# Mutating a nanobody against ubiquitin-related modifier 1

The target is ubiquitin-related modifier 1 from Agaricomycotina.

Target sequence: MSTLLLSLKIEFSGGLELLFSNQRSHRVQIPSIVPIDNSTSPSAAVPASDISMDLPTSPQSTDTGKTKAADITYLMYYLRDHLLKERVELFMEGGTVRPGILVLINDTDWELEGEGEYILKDRDEVVFISTLHGG

Starting nanobody, numbered sequentially along its chain: QVQLQESGGGLVQPGGSLRLSCAASGFTVDSRGISWVRQAPGEGREWVSSIGRGGGRTYYADSVKGRFTIARDNVKNTLYLLMDSLKSDDTAVYYCARGVSPHGGYARSWGQGTQVTVSS

Here is the predicted structure of the unmutated complex.
Amino acid sequence: MSTLLLSLKIEFSGGLELLFSNQRSHRVQIPSIVPIDNSTSPSAAVPASDISMDLPTSPQSTDTGKTKAADITYLMYYLRDHLLKERVELFMEGGTVRPGILVLINDTDWELEGEGEYILKDRDEVVFISTLHGG
Amino acid sequence: QVQLQESGGGLVQPGGSLRLSCAASGFTVDSRGISWVRQAPGEGREWVSSIGRGGGRTYYADSVKGRFTIARDNVKNTLYLLMDSLKSDDTAVYYCARGVSPHGGYARSWGQGTQVTVSS
């Protein structure tokens, strides 16, 4: 079971970059294996600094229970908790991206790749684009 | 800088076959999802097929499933669309594209397009 860190390029556009420090491109490191946490959404009100200080710097993901390979769902919550500066409802809704946000994984629409269940690979590029549908 | 150049279009009879090529530069076709999209006269763009990053799956629109095959050659850095059993409804300009949303008409990059005409 791999405990390596994935190095991902995250890009925001269509106005979403304003919610992320007006920065379009971000380099993010996350563990390749992460805990399964079905309560992450409610606890996301916890300051992002708490989560980022613990998780991203550990090269080892200790298996303390059920784990999964890091997927897009994990990434979205990571971005919410560590990079998003304001107005979570403009980025996420109902456990997924807000309607009107397109998600591209290495230039393929995530709809074709399994959406939130797509398993992240090292050097993946994930792009979030707000469109005319209230992105 | 990313560039995509399609070729291989032409006039073909119904039931015929054609192979389209898309030469890519500025990225490797293995490192990104890449797609074929077509536009018939007077219509919006229609997603045709996609192939994911290396080792990725291939995907097809229902209208072409079983007749078209998407493939890539990593040595030549080229994407292909092999079209069999062509019909008049396949007449369109075919584009190679990166970052395609099948439902939104969005793409990050487009090629110039190559015309395919299926006519008796």

All structures and outcomes here are computed predictions, with no experimental confirmation.

## G33H + G99K

True or false: G33H + G99K boosts the binder's affinity. False; predicted affinity falls sharply.

In the starting design, our first baseline, Gly33 in CDR1 and Gly99 in CDR3 hydrogen-bond backbone to backbone with target Asn106 and Asp107, respectively. The variant has no reliable pose. Such a close approach may leave little room for side chains, though neither mutation is tested alone.

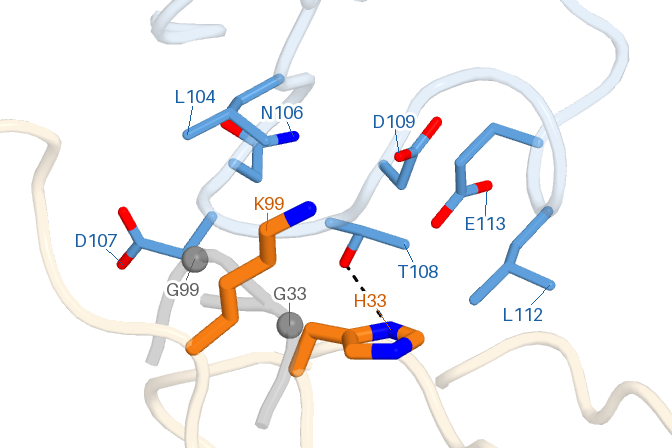
G33H + G99K near target Asn106 and Asp107, with old side chains in gray, new ones in orange and target residues in blue. In every panel, a dashed line is a polar contact in that particular model; only those that persist from model to model count as bonds in the text.

## R32P + Y106L

Should we worry that R32P + Y106L might wreck binding? Yes, binding is predicted to become far worse.

Baseline Arg32 in CDR1 forms salt bridges with target Asp107 and Glu125, while the binder's Tyr106 in CDR3 rests against target Leu102 and Ile129. Proline removes the charge and constrains the backbone, and leucine gives up the aromatic ring. Either could explain why the variant cannot be placed with confidence.

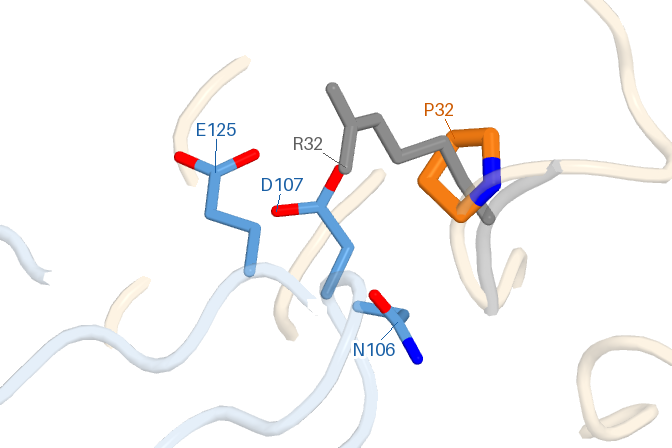
R32P laid onto the baseline pose, near target Asp107 and Glu125.

## G99I + R108K

Would swapping the baseline for G99I + R108K improve binding? No, the prediction is a large setback.

The binder's Arg108 in CDR3 pairs with target Glu11, Asp107 and Glu125. Lysine keeps the charge but lacks the broad guanidinium group that can span several carboxylates. Isoleucine may also crowd the backbone contact at binder position 99. With no dependable pose, both explanations remain inferences.

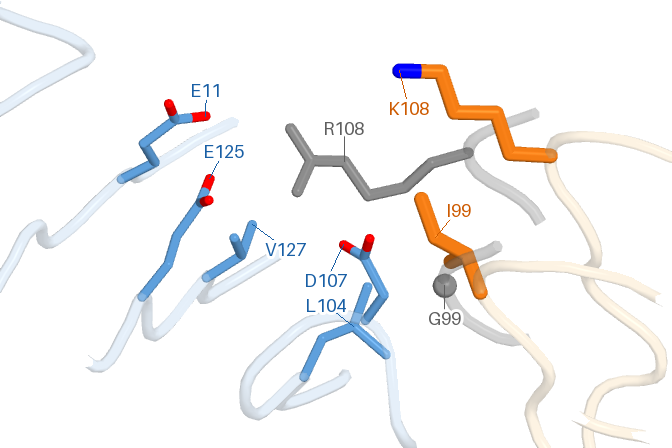
G99I + R108K near target Glu11, Leu104, Asp107 and Glu125.

## R32Y + G99H

Up, down or flat: where does R32Y + G99H take predicted binding? Down, by a lot.

Both original residues engage target Asp107, one through charge and the other through its backbone. A neutral tyrosine and a bulky histidine plausibly undermine that shared anchor, and no convincing complex emerges.

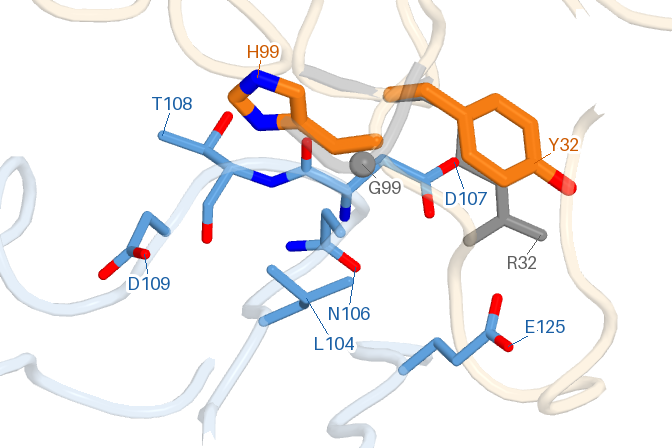
R32Y + G99H laid onto the baseline pose, around target Asp107 and Glu125.

## S101G + Y106W

True or false: S101G + Y106W makes a weaker binder. False; modelled binding barely shifts, and the baseline stays.

In CDR3, Ser101 lies against target Leu102 and hydrogen-bonds to target Asp109, whereas glycine only grazes that aspartate. Tryptophan at binder position 106 keeps contact with target Ile129 and trades target Leu102 for Leu104. This hydrophobic patch seems to accept another aromatic ring, although a gain there could be masking a loss from the serine.

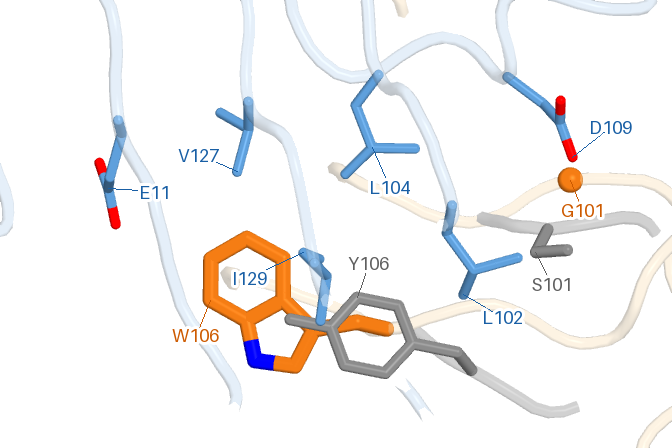
S101G + Y106W near target Leu102, Leu104, Asp109 and Ile129.

## H103R + G104Y

Does H103R + G104Y leave binding intact? Yes, and it is predicted to improve it, so this variant becomes the baseline.

The binder's Gly104 in CDR3 has no steady partner, but tyrosine reaches target Gly100, Leu102 and Thr131. Next door, His103 hydrogen-bonds to target Glu111, which arginine only brushes. The ring's added packing is the likelier source of the gain, but the pair is tested only together.

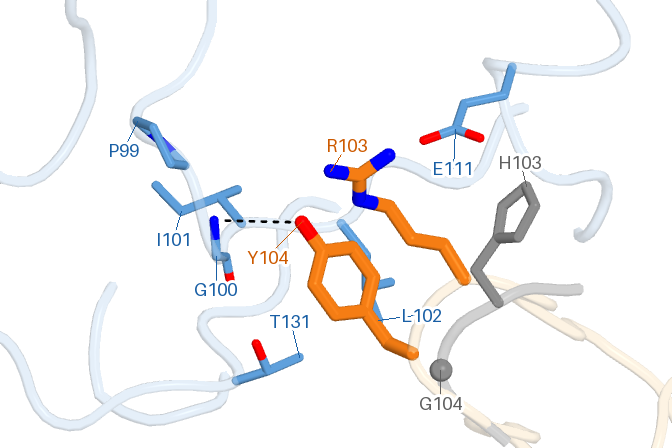
H103R + G104Y near target Gly100, Leu102, Glu111 and Thr131.

## G33K + R53D + Y106L

True or false: G33K + R53D + Y106L raises affinity. False; computed affinity drops steeply.

Baseline Arg53 in CDR2 leans on target Asn106 and forms a salt bridge with target Asp124, which an aspartate would probably repel. Lysine also adds bulk at the binder's closely approaching Gly33, and leucine removes the ring facing target Leu102 and Ile129. No trustworthy pose is available to separate these effects.

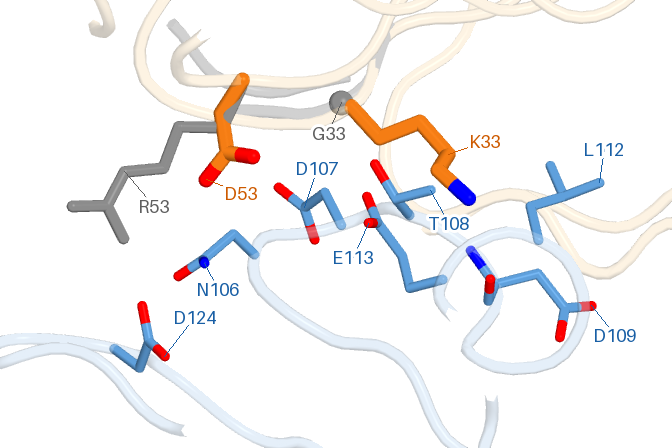
G33K and R53D laid onto the baseline pose, near target Asn106 and Asp124.

## R32K + S101D + Y106F

Is there reason to fear that R32K + S101D + Y106F harms binding? Yes, binding is expected to suffer badly.

The variant has no credible placement on the target. Aspartate at binder position 101 would put a negative charge beside target Asp109, the serine's hydrogen-bond partner. The other mutations look milder, but lysine may not span target Asp107 and Glu125 as arginine does, and phenylalanine drops a hydroxyl.

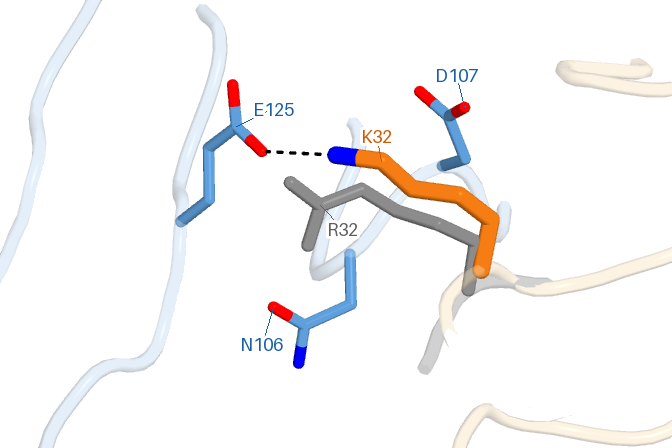
R32K near target Asn106, Asp107 and Glu125.

## D30G + R53S + Y104I

Would D30G + R53S + Y104I be an upgrade on the baseline? No, it is a major predicted setback.

The binder's Asp30 in CDR1 has no stable target contact. Serine cannot reproduce Arg53's salt bridge to target Asp124, and isoleucine may not reach the surface that the binder's Tyr104 covers. The resulting pose is too uncertain to show which change matters.

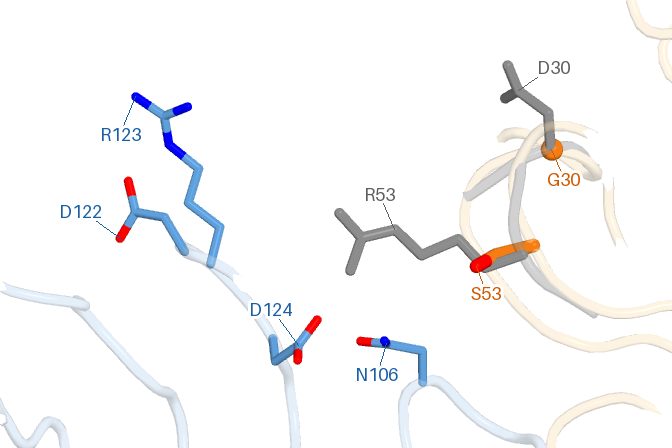
D30G and R53S laid onto the baseline pose, near target Asn106 and Asp124.

## I51P + Y59R + Y106F

Does I51P + Y59R + Y106F send binding up, send it down or leave it flat? Far down, in the prediction.

In CDR2, baseline Ile51 skims target Thr108, and Tyr59 sits against target Leu112. Proline may distort the binder's strand, and arginine may suit the leucine less well than a ring does. Phenylalanine also removes the hydroxyl from binder Tyr106, but without a reliable pose its share is unknown.

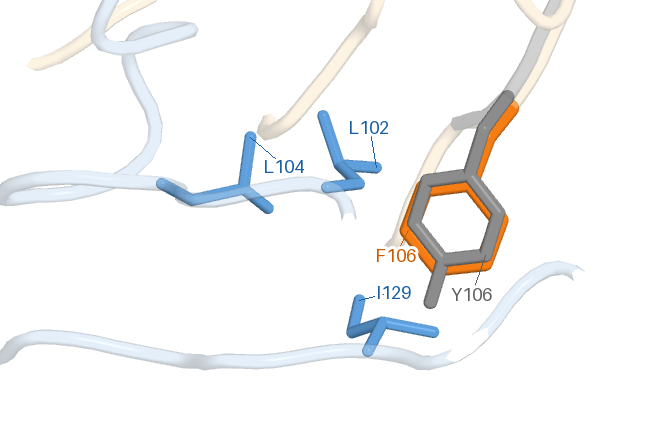
Y106F near target Leu102, Leu104 and Ile129.

## R32N + R103N

True or false: R32N + R103N weakens the binder. True, it is predicted to be much weaker.

The binder's Asn32 still touches target Asp107, but the salt bridges to that residue and target Glu125 are gone. Its Asn103 gains a hydrogen bond to target Glu111. The new bond apparently cannot offset the loss, which suggests that the charge at binder position 32 matters beyond simple contact.

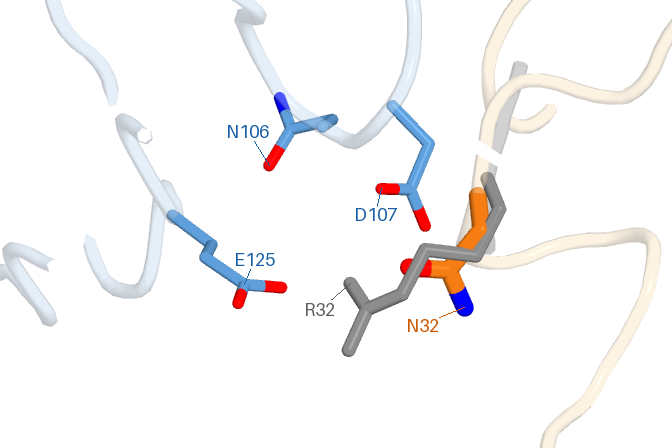
R32N near target Asn106, Asp107 and Glu125.

## R32H + R53S + R108K

Does binding come through R32H + R53S + R108K unharmed? No, modelled binding is impaired.

The binder's His32 meets target Asn106 and forms no salt bridges. Its Lys108 holds target Asp107 but loses Glu11 and Glu125, and its Ser53 hydrogen-bonds to target Glu113. The pose shifts: binder Gly33 and Gly99 lose their backbone bonds, while Val100 gains one to target Asp109. Together, the arginines seem to hold the nanobody in register.

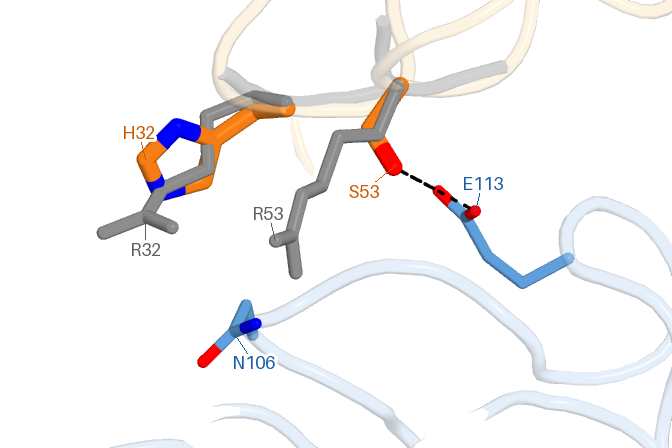
R32H and R53S near target Asn106 and Glu113, with the baseline binder laid onto the new pose.

## S31Y + R98Q + R108Y

True or false: S31Y + R98Q + R108Y increases affinity. False; expected affinity plunges.

Baseline Ser31 in CDR1 has no lasting contact, but Arg98 and Arg108 in CDR3 both pair with target Asp107, and the latter also with target Glu11 and Glu125. Neutral replacements would leave this acidic cluster short of partners, a plausible reason why no well-defined complex appears.

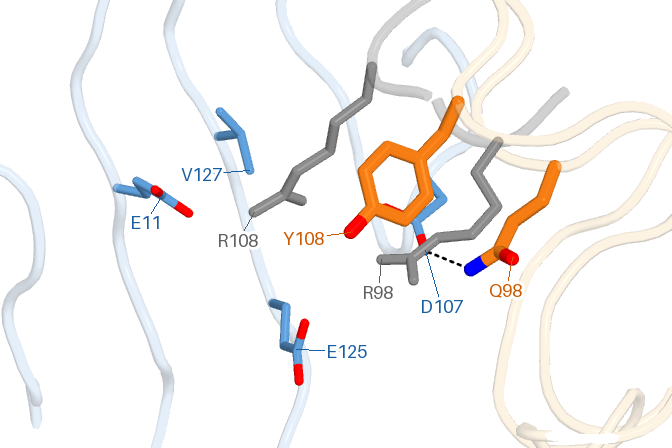
R98Q and R108Y near target Glu11, Asp107 and Glu125.

## R53S + V100A + P102R

Should we worry that R53S + V100A + P102R spoils binding? No, it is predicted to enhance it, and all three mutations enter the baseline.

In CDR3, Pro102 simply rests on target Asp109. Arginine keeps that contact and adds a backbone hydrogen bond to it, packing against target Leu112 and a salt bridge to target Glu111. The binder's Ala100, like the valine before it, makes only glancing contact, and its Ser53 forfeits the bridge to target Asp124. The new arginine's contacts may outweigh that loss, though no variant isolates them.

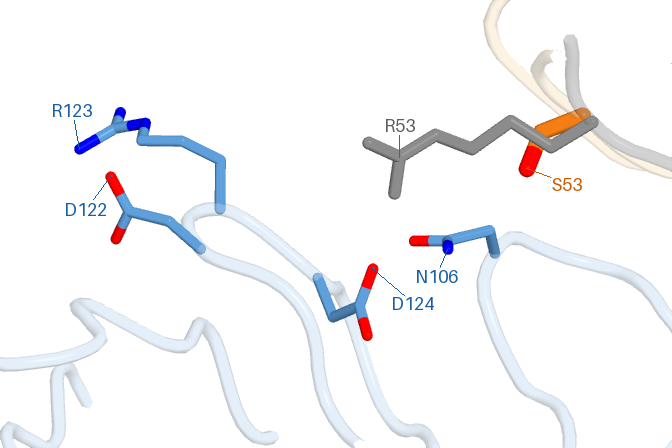
R53S near target Asn106 and Asp124.

## S31D + I34M + G55D

Would trading the baseline for S31D + I34M + G55D improve matters? No, the computed result is a severe setback.

Binder position 31 only grazes target Asn106, and positions 34 in CDR1 and 55 in CDR2 have no steady contact before or after. Elsewhere, framework Trp47 leaves target Leu112 and the binder's Arg102 loses its backbone bond to target Asp109, while other contacts form. These changes do not clearly explain so large a drop. Adding negative charge against an acidic surface may contribute.

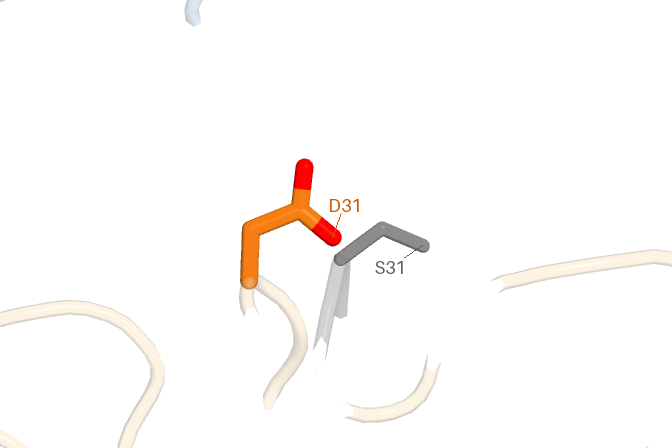
S31D, with no target residue close enough to be drawn.

## S53R + R57G + R98K

Up, down or flat: how does S53R + R57G + R98K affect predicted binding? Up, making this variant the baseline.

Restoring the binder's Arg53 recovers the packing against target Asn106 and the salt bridge to target Asp124. Its Lys98 pairs with target Asp107 just as arginine does, and position 57 in CDR2 has no steady contact either way. The recovered bridge is a reasonable explanation, but the gain belongs to the set.

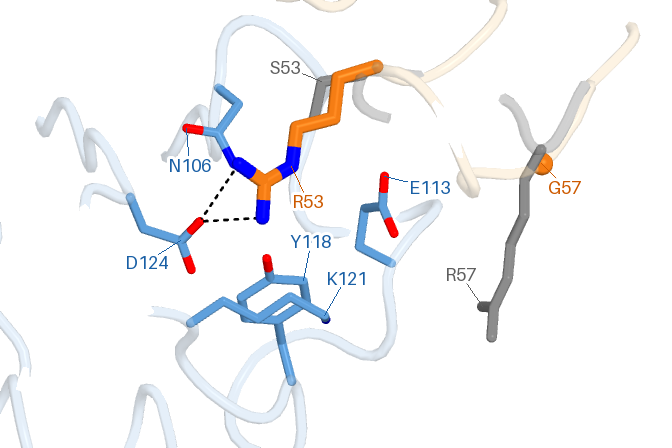
S53R and R57G with target Asn106, Glu113 and Asp124.

## R32N + Y59F + G99D

True or false: R32N + Y59F + G99D loosens the binder's hold. True, predicted binding is far weaker.

Asparagine cannot keep the salt bridges to target Asp107 and Glu125, and phenylalanine lacks the hydroxyl that bonds to the backbone of target Leu112. Binder Gly99 now only brushes target Leu104 and Asp107, but aspartate there would bring like charges together. Any of these could account for the lack of a dependable pose.

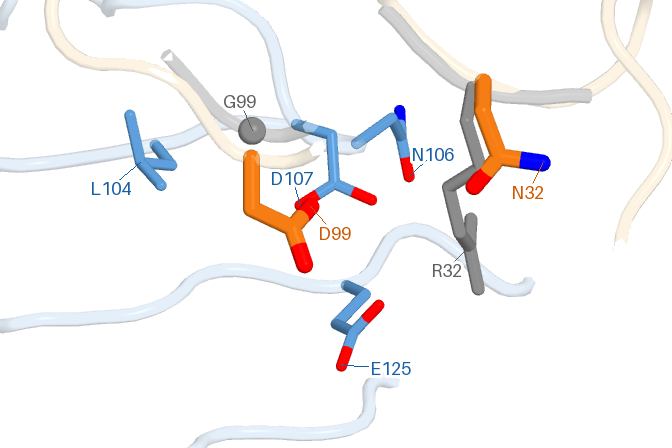
R32N and G99D laid onto the baseline pose, near target Leu104, Asp107 and Glu125.

## R57G + R98K + V100A + P102R + H103R + G104Y

The best design overall carries these six mutations, with Arg53 back as it began. It has a confidently modelled interface and ranks far above the start in predicted binding.

Final sequence: QVQLQESGGGLVQPGGSLRLSCAASGFTVDSRGISWVRQAPGEGREWVSSIGRGGGGTYYADSVKGRFTIARDNVKNTLYLLMDSLKSDDTAVYYCAKGASRRYGYARSWGQGTQVTVSS

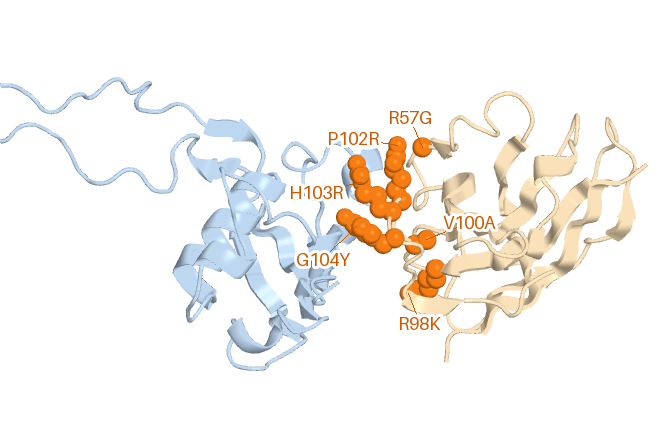
The final complex, with the target in pale blue, the binder in pale orange and side chains that differ from the start as orange spheres.

What does this target want from a binder? The predictions favor positive side chains facing its acidic residues. The binder's Arg32 and Arg108 share target Asp107 and Glu125, with Arg108 also reaching target Glu11. Binder position 98 pairs with target Asp107 as either lysine or arginine. Arg53 serves target Asp124, though an improved variant does without it, and the binder's Arg102 and Arg103 cover target Asp109 and Glu111.

They also favor aromatic rings on the hydrophobic patches: binder Tyr104 and Tyr106 over target Leu102 and Ile129, and binder Trp47 and Tyr59 against target Leu112. Tryptophan appears tolerable at binder position 106. Small residues suit the close approaches, with glycine at binder positions 33 and 99 and serine or glycine at 101.

The predictions disfavor enlarging binder Gly33 or Gly99, replacing its Arg32 or Arg108, and adding aspartates to its binding loops. Each of these cautions rests on variants that change several residues at once.